A helical minibinder on the surface of GrpE

The binder covers a long, largely hydrophobic surface of GrpE from a DPANN group archaeon. Helices rich in leucine and aromatic residues form most of it, a patch of beta strands adjoins them, and charged residues line the edges.

Target sequence: MKKDLKKKEKTEELTILLKKVQADFENYKKRVEKEKSEFTQFASQELIKKLLPLLDSFQLALSHDGNHEEFKKGVELIYSQLWQTLESEGLKQIDALDKPFDPFFHEALMQEESEKPENTVIEELQKGFMLKDNVVRPTKVKIAKKKKEEKK

Starting binder, 72 residues: NSSKKDIDDPKTRRELRKLYLNARKDAFDFIDAYDEFKKKGSEKAYKNIKKAAHNLEKSLIKLVIELTEIFN

This is the structural model for those sequences.
């Protein structure tokens, strides 16, 4: 009887350990599959085909050393091509101007007294980006602080 | 041809992820520098966008080389 109770306790301990190991392995598998999925989204021959013309545009623009006007034209082309490539890969800009401050999408660096409602974004200081549904960089913003009423 | 890397190799995936994240950071820096260049047009802004363009070109070349070794 005492032996049977001790054996039962050992079996329960082993069962708990096995369930823990199984859970740990399942969590590891999920993490590995997530990493592979995220990874294969940007590793393709299609991305190579998009990047080669962009590199040609860089080479051309940077070859105009000292010519500001030709460099400006080249940089504008690169910027347009870069955005086309990034958008086709799921990148979106986080537009914050004139919206209520939201710490999920925005990072407030400054407050300034304004006629706009309190906590309204009044200036974008740095562009923020989403990749599909994930914020990869919040928009850095200046937000409104309501002026205090003057005393009579 | 015979030096093709395997996308299923974890080392290859880690290397490509590092190159991708570097290129993405440089792309964001270029966008920021372009915005400043468009706003101000100063010599400082010109120098900054030129440097950002060089940095992004270098990181993109590294990324394309790695992708080519994997898929070609």
């Amino acid at each position: 009887m005492k032996k049977d109770l001790k054996k039962k306790e050992k079996t329960e301990e082993l069962t708990i350990l096995l369930k823990k190991v199984q859970a740990d392995f399942e969590n590891y598998k999920k993490r590995v599959e997530k990493e592979k999925s995220e990874f294969t989204q940007f590793a393709s021959q299609e991305l190579i085909k998009k990047l080669l013309p962009l590199l040609d545009s860089f080479q051309l623009a940077l070859s105009h050393d000292g010519n500001h006007e030709e460099f400006k034209k080249g940089v504008e082309l690169i910027y347009s091509q870069l955005w086309q490539t990034l958008e086709s890969e799921g990148l979106k800009q986080i537009d914050a101007l004139d919206k209520p401050f939201d710490p999920f999408f925005h990072e407030a660096l400054m407050q300034e007294e304004s006629e706009k409602p309190e906590n309204t974004v009044i200036e974008e200081l740095q562009k923020g980006f989403m990749l599909k549904d994930n914020v990869v960089r919040p928009t850095k913003v200046k937000i409104a602080k309501k002026k205090k009423e003057e005393k009579k | 041809n015979s030096s093709k890397k395997d996308i299923d190799d974890p080392k290859t995936r880690r290397e490509l992820r590092k190159l991708y994240l570097n290129a993405r950071k440089d792309a964001f820096d270029f966008i920021d520098a372009y915005d400043e260049f468009k706003k101000k047009g100063s010599e400082k802004a010109y120098k900054n966008i030129k440097k950002a363009a060089h940095n992004l070109e270098k990181s993109l070349i590294k990324l394309v080389i790695e992708l080519t070794e994997i898929f070609n």

All structures here are computed, and every verdict on binding comes from a predicted interface rather than a measurement.

The binder's first helix sets Phe28, Phe30, Ile31 and Tyr34 against the target's strands and the helix around target Tyr79. Its second helix runs from target Phe71 past Phe58 and Leu55 to Gln45. Each step edits the running best, initially the starting design, and only improvements carry forward.

The first step, Leu56Ala in the binder's second helix, is predicted to weaken binding. Alanine still touches target Phe58, as leucine does, while binder Phe30 leaves target Leu82 for Phe58 and Val75. The shorter side chain probably leaves a space that its neighbours fill imperfectly, and leucine stays.

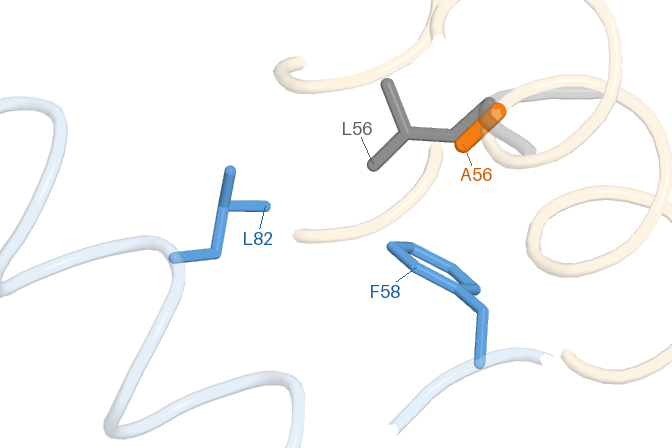
Leu56Ala beside target Phe58 and Leu82, with the old side chain gray, the new one orange and target residues blue. Here and below, any dashes link polar atoms that lie close in one sampled model; some don't hold up in repeat predictions, and the text doesn't count them.

His54Arg+Leu67Met, also in the second helix, is a predicted gain. Arginine keeps histidine's contact with target Leu62 and adds a salt bridge to Asp65 in a target loop. Methionine retains leucine's packing against target Ala43, Leu47 and Ile48 and also reaches Ser44. Either longer side chain could be responsible, and both enter the running best.

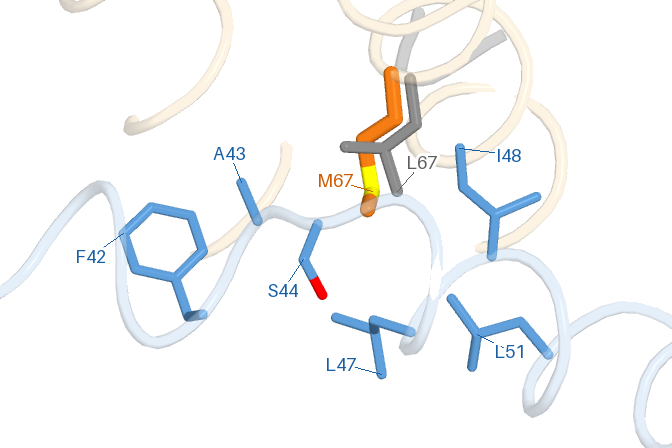
Leu67Met among target Ala43, Ser44, Leu47 and Ile48.

With Ile7Met+Ile49Glu+Lys50Leu, the design is far less likely to bind, by the model. Before the edits, Ile7 in the binder's opening loop touches target Phe39. In the second helix, Ile49 covers target Phe71 and Val75, and Lys50 pairs with target Asp65. The variant cannot be placed reliably and is dropped. A charge on a hydrophobic patch and a missing salt bridge are both plausible causes.

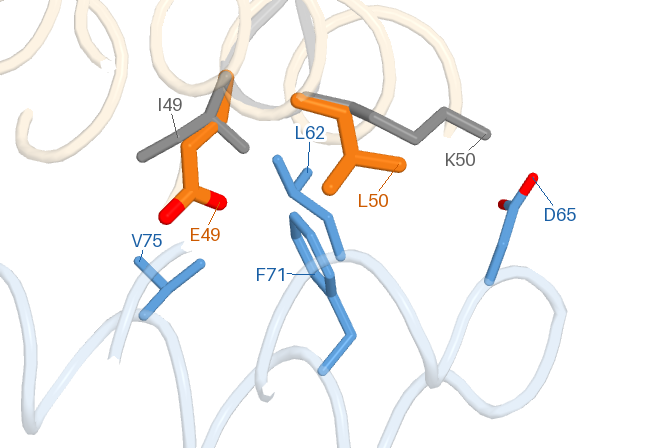
Lys50Leu and Ile49Glu laid onto the earlier design's pose, near target Asp65, Phe71 and Val75.

Phe28Tyr+Glu43Gly+Phe71Leu brings a large predicted loss and leaves the binding geometry uncertain. In the running best, binder Phe28 rests on target Leu91, Phe129 and Val136, where a hydroxyl might lack a partner. Binder Glu43 only grazes target His68, but glycine could loosen the second helix, and leucine shrinks the side chain facing target Ala43. These effects cannot be separated.

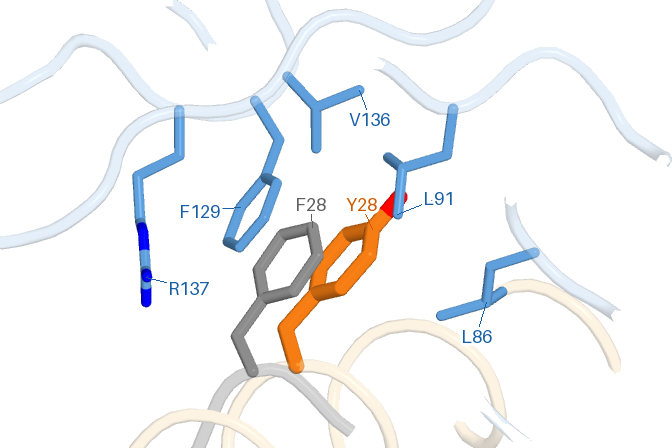
Phe28Tyr with target Leu91, Phe129, Val136 and Arg137.

Arg13Phe+Phe37Glu, in the first helix, is predicted to impair binding. Phenylalanine removes a positive charge near target Lys36 while still touching it and Phe39. Glutamate trades ring packing against target Lys72 for a salt bridge. Both look reasonable, and although binder Ala27 loses touch with target Leu82, the contacts do not readily explain the result.

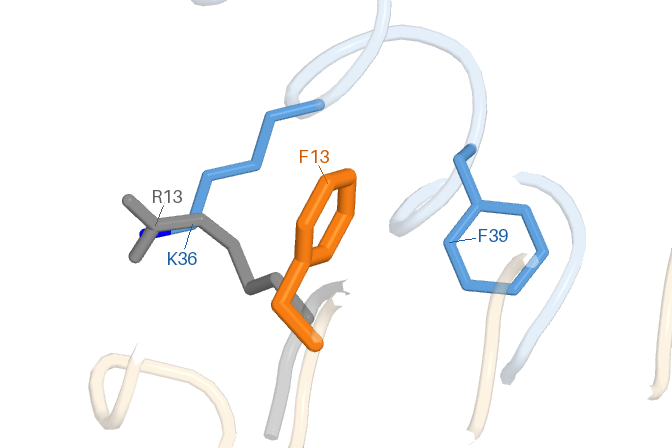
Arg13Phe next to target Lys36 and Phe39.

The next step, Ala27Arg+Glu43Arg, gives a design predicted to bind much more weakly. Binder Ala27 sits against target Leu82, whereas Glu43 lies at the rim. No dependable arrangement emerges for the variant. A long, charged arginine probably fits poorly in alanine's hydrophobic niche, though the charge reversal at the rim may contribute.

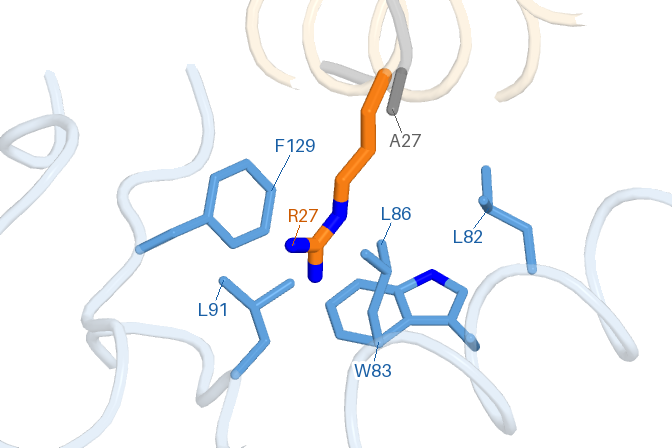
Ala27Arg superimposed on the earlier design's pose, with target Leu82, Trp83, Leu86 and Phe129.

Tyr34Met alone causes a large predicted loss. Methionine meets the same target residues as tyrosine, Val75, Glu76 and Tyr79, but the nearby salt bridge from binder Lys38 to target Glu76 disappears. A new hydrogen bond from binder Asp35 to target Tyr79 evidently does not compensate. A flexible chain seems a poor substitute for the flat, hydroxyl-bearing ring, so tyrosine remains.

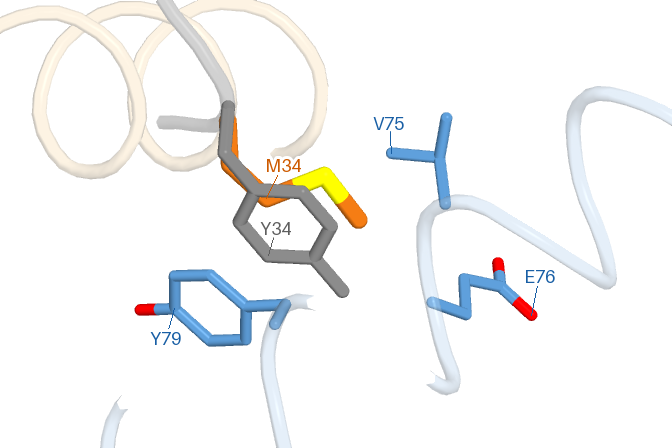
Tyr34Met against target Val75, Glu76 and Tyr79.

By the model, Asp32Ser+Tyr46Leu makes binding far less likely. Binder Asp32 normally hydrogen-bonds to Gln126 and pairs with Arg137 on the target's strands, while binder Tyr46 lies against target His68 and Phe71. The variant has no well-defined placement. Losing the charge, the aromatic surface or both may account for this.

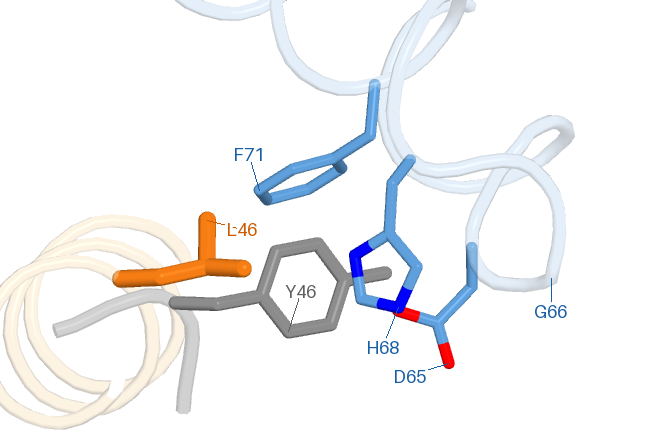
Tyr46Leu near target Asp65, His68 and Phe71.

With Glu57Tyr, midway along the second helix, the binder is predicted to bind more tightly. Glutamate touches only target Phe58, whereas tyrosine also spreads over Leu55, Gln59 and Leu62. A ring with a polar tip appears to suit this mixed surface, and the edit joins the running best.

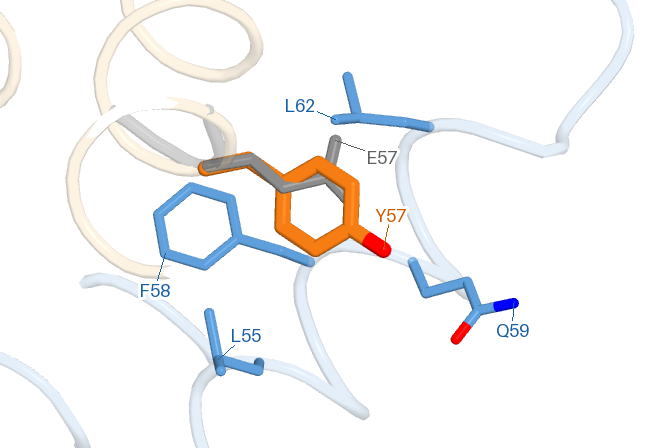
Glu57Tyr with target Leu55, Phe58, Gln59 and Leu62.

Tyr34Phe+Ile49Ala is predicted to impair binding severely. The original residues converge on target Val75 from different binder helices, and Tyr34 also meets target Glu76 and Tyr79. Removing a hydroxyl from one and most of the side chain from the other may undo this shared packing, but the modelled complex is too uncertain to show it.

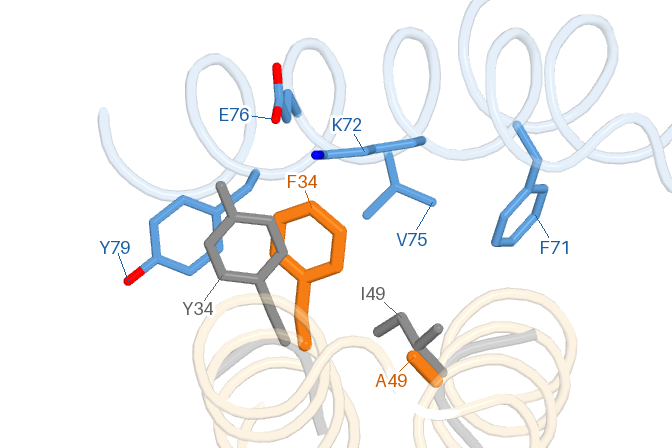
Tyr34Phe and Ile49Ala overlaid on the earlier design's pose, around target Val75, Glu76 and Tyr79.

Tyr57Phe produces a large predicted loss. Phenylalanine touches target Leu55, Phe58, Gln59 and Leu62 just as tyrosine does, so the contacts offer no explanation. Only the hydroxyl is missing. Since glutamate and tyrosine both have polar ends, this position may prefer a group that can face water. Tyrosine is kept.

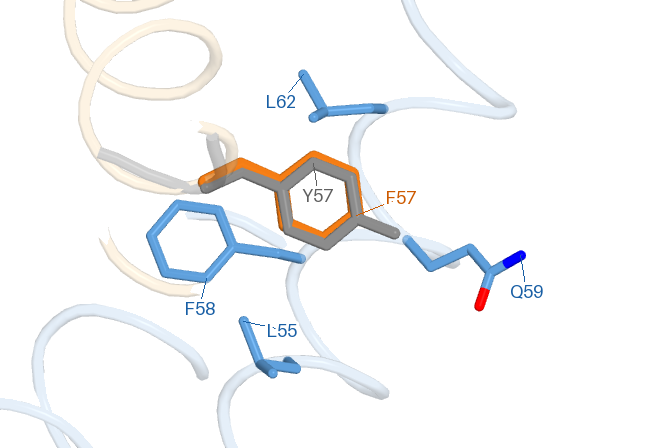
Tyr57Phe beside target Leu55, Phe58, Gln59 and Leu62.

Ile61Trp, a turn farther along the helix, leaves predicted binding about the same. Both side chains rest on target Leu55, and the larger ring finds no new partner. The position seems to have room for bulk without rewarding it, and the running best retains isoleucine.

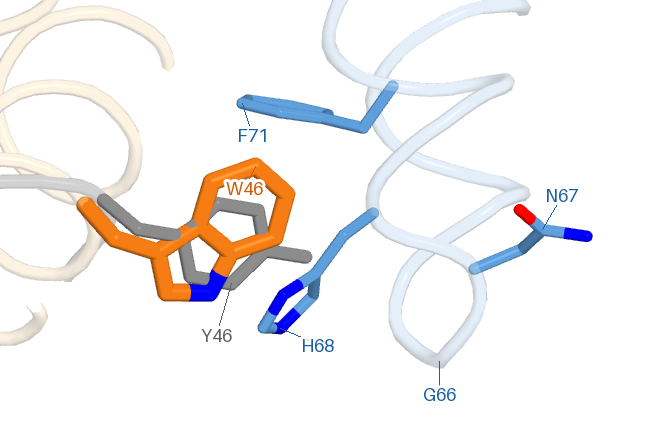
Ile61Trp next to target Leu55.

After Phe28Ile+Glu43Asn+Leu60Val, the model rates the design much less likely to bind and cannot settle its position. In the running best, Phe28 spans target Leu91, Phe129, Val136 and Arg137, binder Leu60 meets target Leu54 and Leu55, and binder Glu43 remains peripheral. Isoleucine and valine are smaller than the residues they replace and branch near the backbone, so they may underfill these sites.

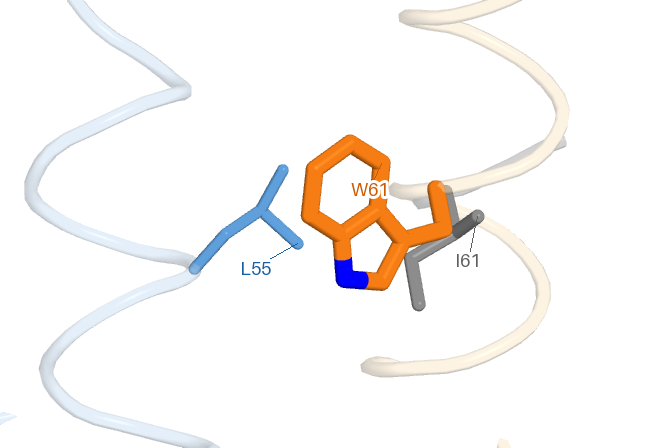
Phe28Ile facing target Leu91, Phe129, Val136 and Arg137.

Ala27Ser+Phe37Leu+Asn72Val is predicted to improve binding. Serine packs against target Leu82, which alanine by now only brushes. Leucine gives up phenylalanine's contact with target Lys72, and the binder's terminal residue exchanges a glancing contact with target Gln45 for one with Ile48. Elsewhere, binder Met67 and Phe71 pick up target Ser44 and Gln41 respectively, while contacts with target Lys36 and Phe39 are lost. No single edit can be credited, and all three carry forward.

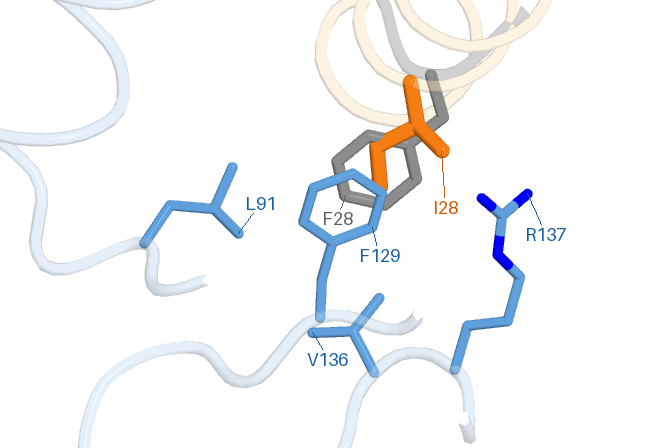
Ile61 is unchanged.



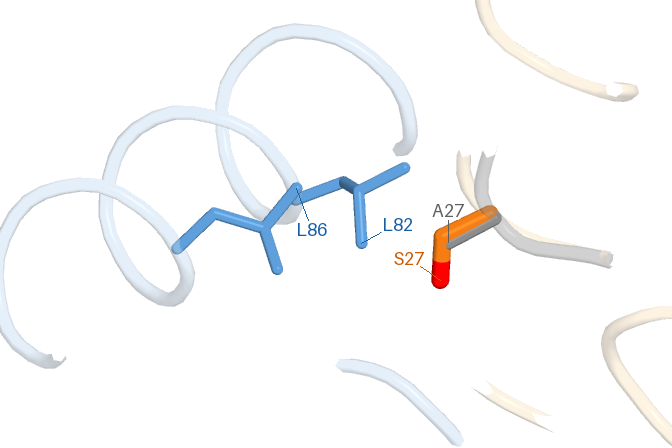
Ala27Ser beside target Leu82 and Leu86.

Leu56Asn+Leu63Ile, in the second helix, is a predicted loss. Asparagine still touches target Phe58, but offers a polar amide where leucine offers hydrocarbon, and the salt bridge from binder Lys50 to target Asp65 disappears. Neither residue at binder position 63 makes lasting contact with the target. Together with the earlier alanine result, this suggests a preference for a sizeable nonpolar residue at position 56.

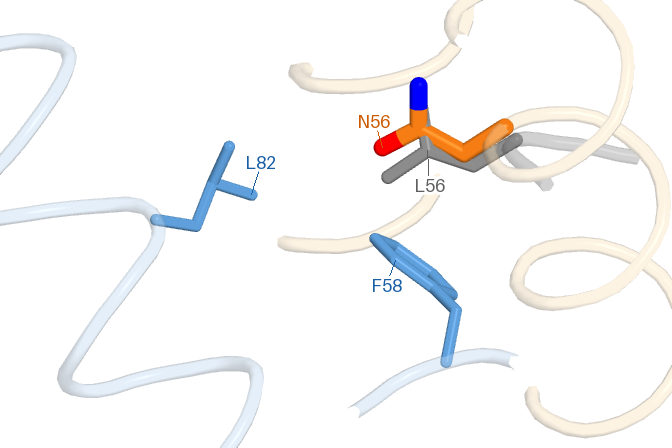
Leu56Asn with target Phe58 and Leu82.

Tyr57Glu, which restores the starting residue, makes little difference to predicted binding. Contact shrinks to target Phe58 alone, while binder Glu43 gains a hydrogen bond to target His68. Tyrosine's earlier advantage therefore seems to depend on the surrounding sequence, and its wider packing cannot be the whole explanation. The running best keeps tyrosine.

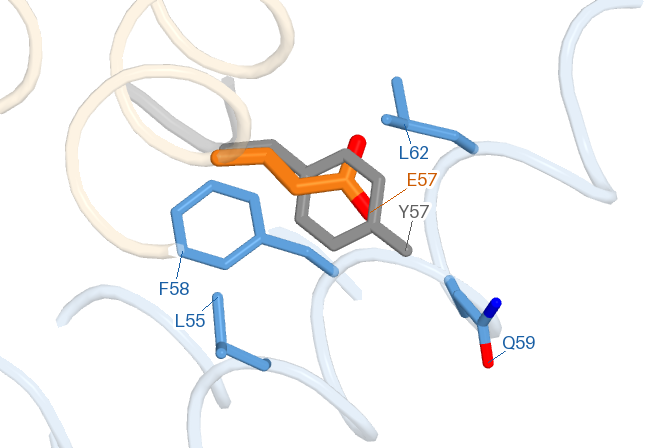
Tyr57Glu near target Leu55, Phe58, Gln59 and Leu62.

The best design overall carries Ala27Ser+Phe37Leu+His54Arg+Glu57Tyr+Leu67Met+Asn72Val. By the model, it is far more likely to bind than the starting design, and its interface is predicted with confidence.

Final binder: NSSKKDIDDPKTRRELRKLYLNARKDSFDFIDAYDELKKKGSEKAYKNIKKAARNLYKSLIKLVIEMTEIFV

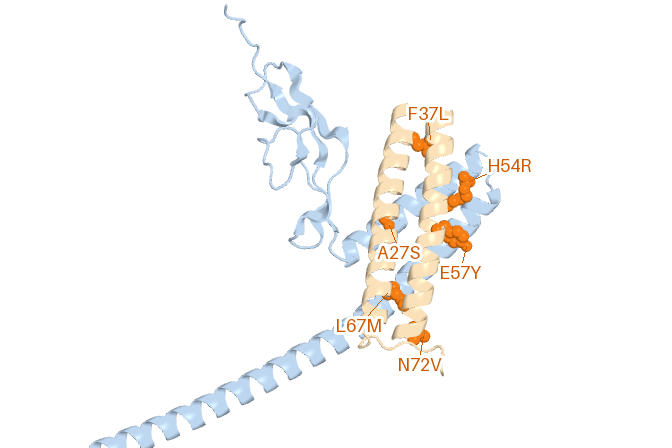
The whole final complex, with the target pale blue, the binder pale orange and side chains that differ from the start as orange spheres.

The predictions favor a continuous hydrophobic face with polar partners at its edges. On the binder's first helix, that means Phe28 on the target's strands, Phe30 and Ile31 around target Tyr79 and Leu82, a small residue at position 27, and tyrosine at position 34. On the second, it means Tyr46 and Ile49 near target Phe71 and Val75, leucine at position 56 against target Phe58, and nonpolar residues at positions 60, 64 and 67. Binder position 57 accepts tyrosine or glutamate. Around this core, binder Asp32 pairs with target Arg137, and binder Lys50 and Arg54 with target Asp65.

Single edits support the preferences at binder positions 34, 56 and 57, while the rest are inferred from contacts or combined edits. The predictions discourage shrinking the core side chains, putting charges on hydrophobic patches, removing the paired charges at the edges, and assuming that phenylalanine can stand in for tyrosine.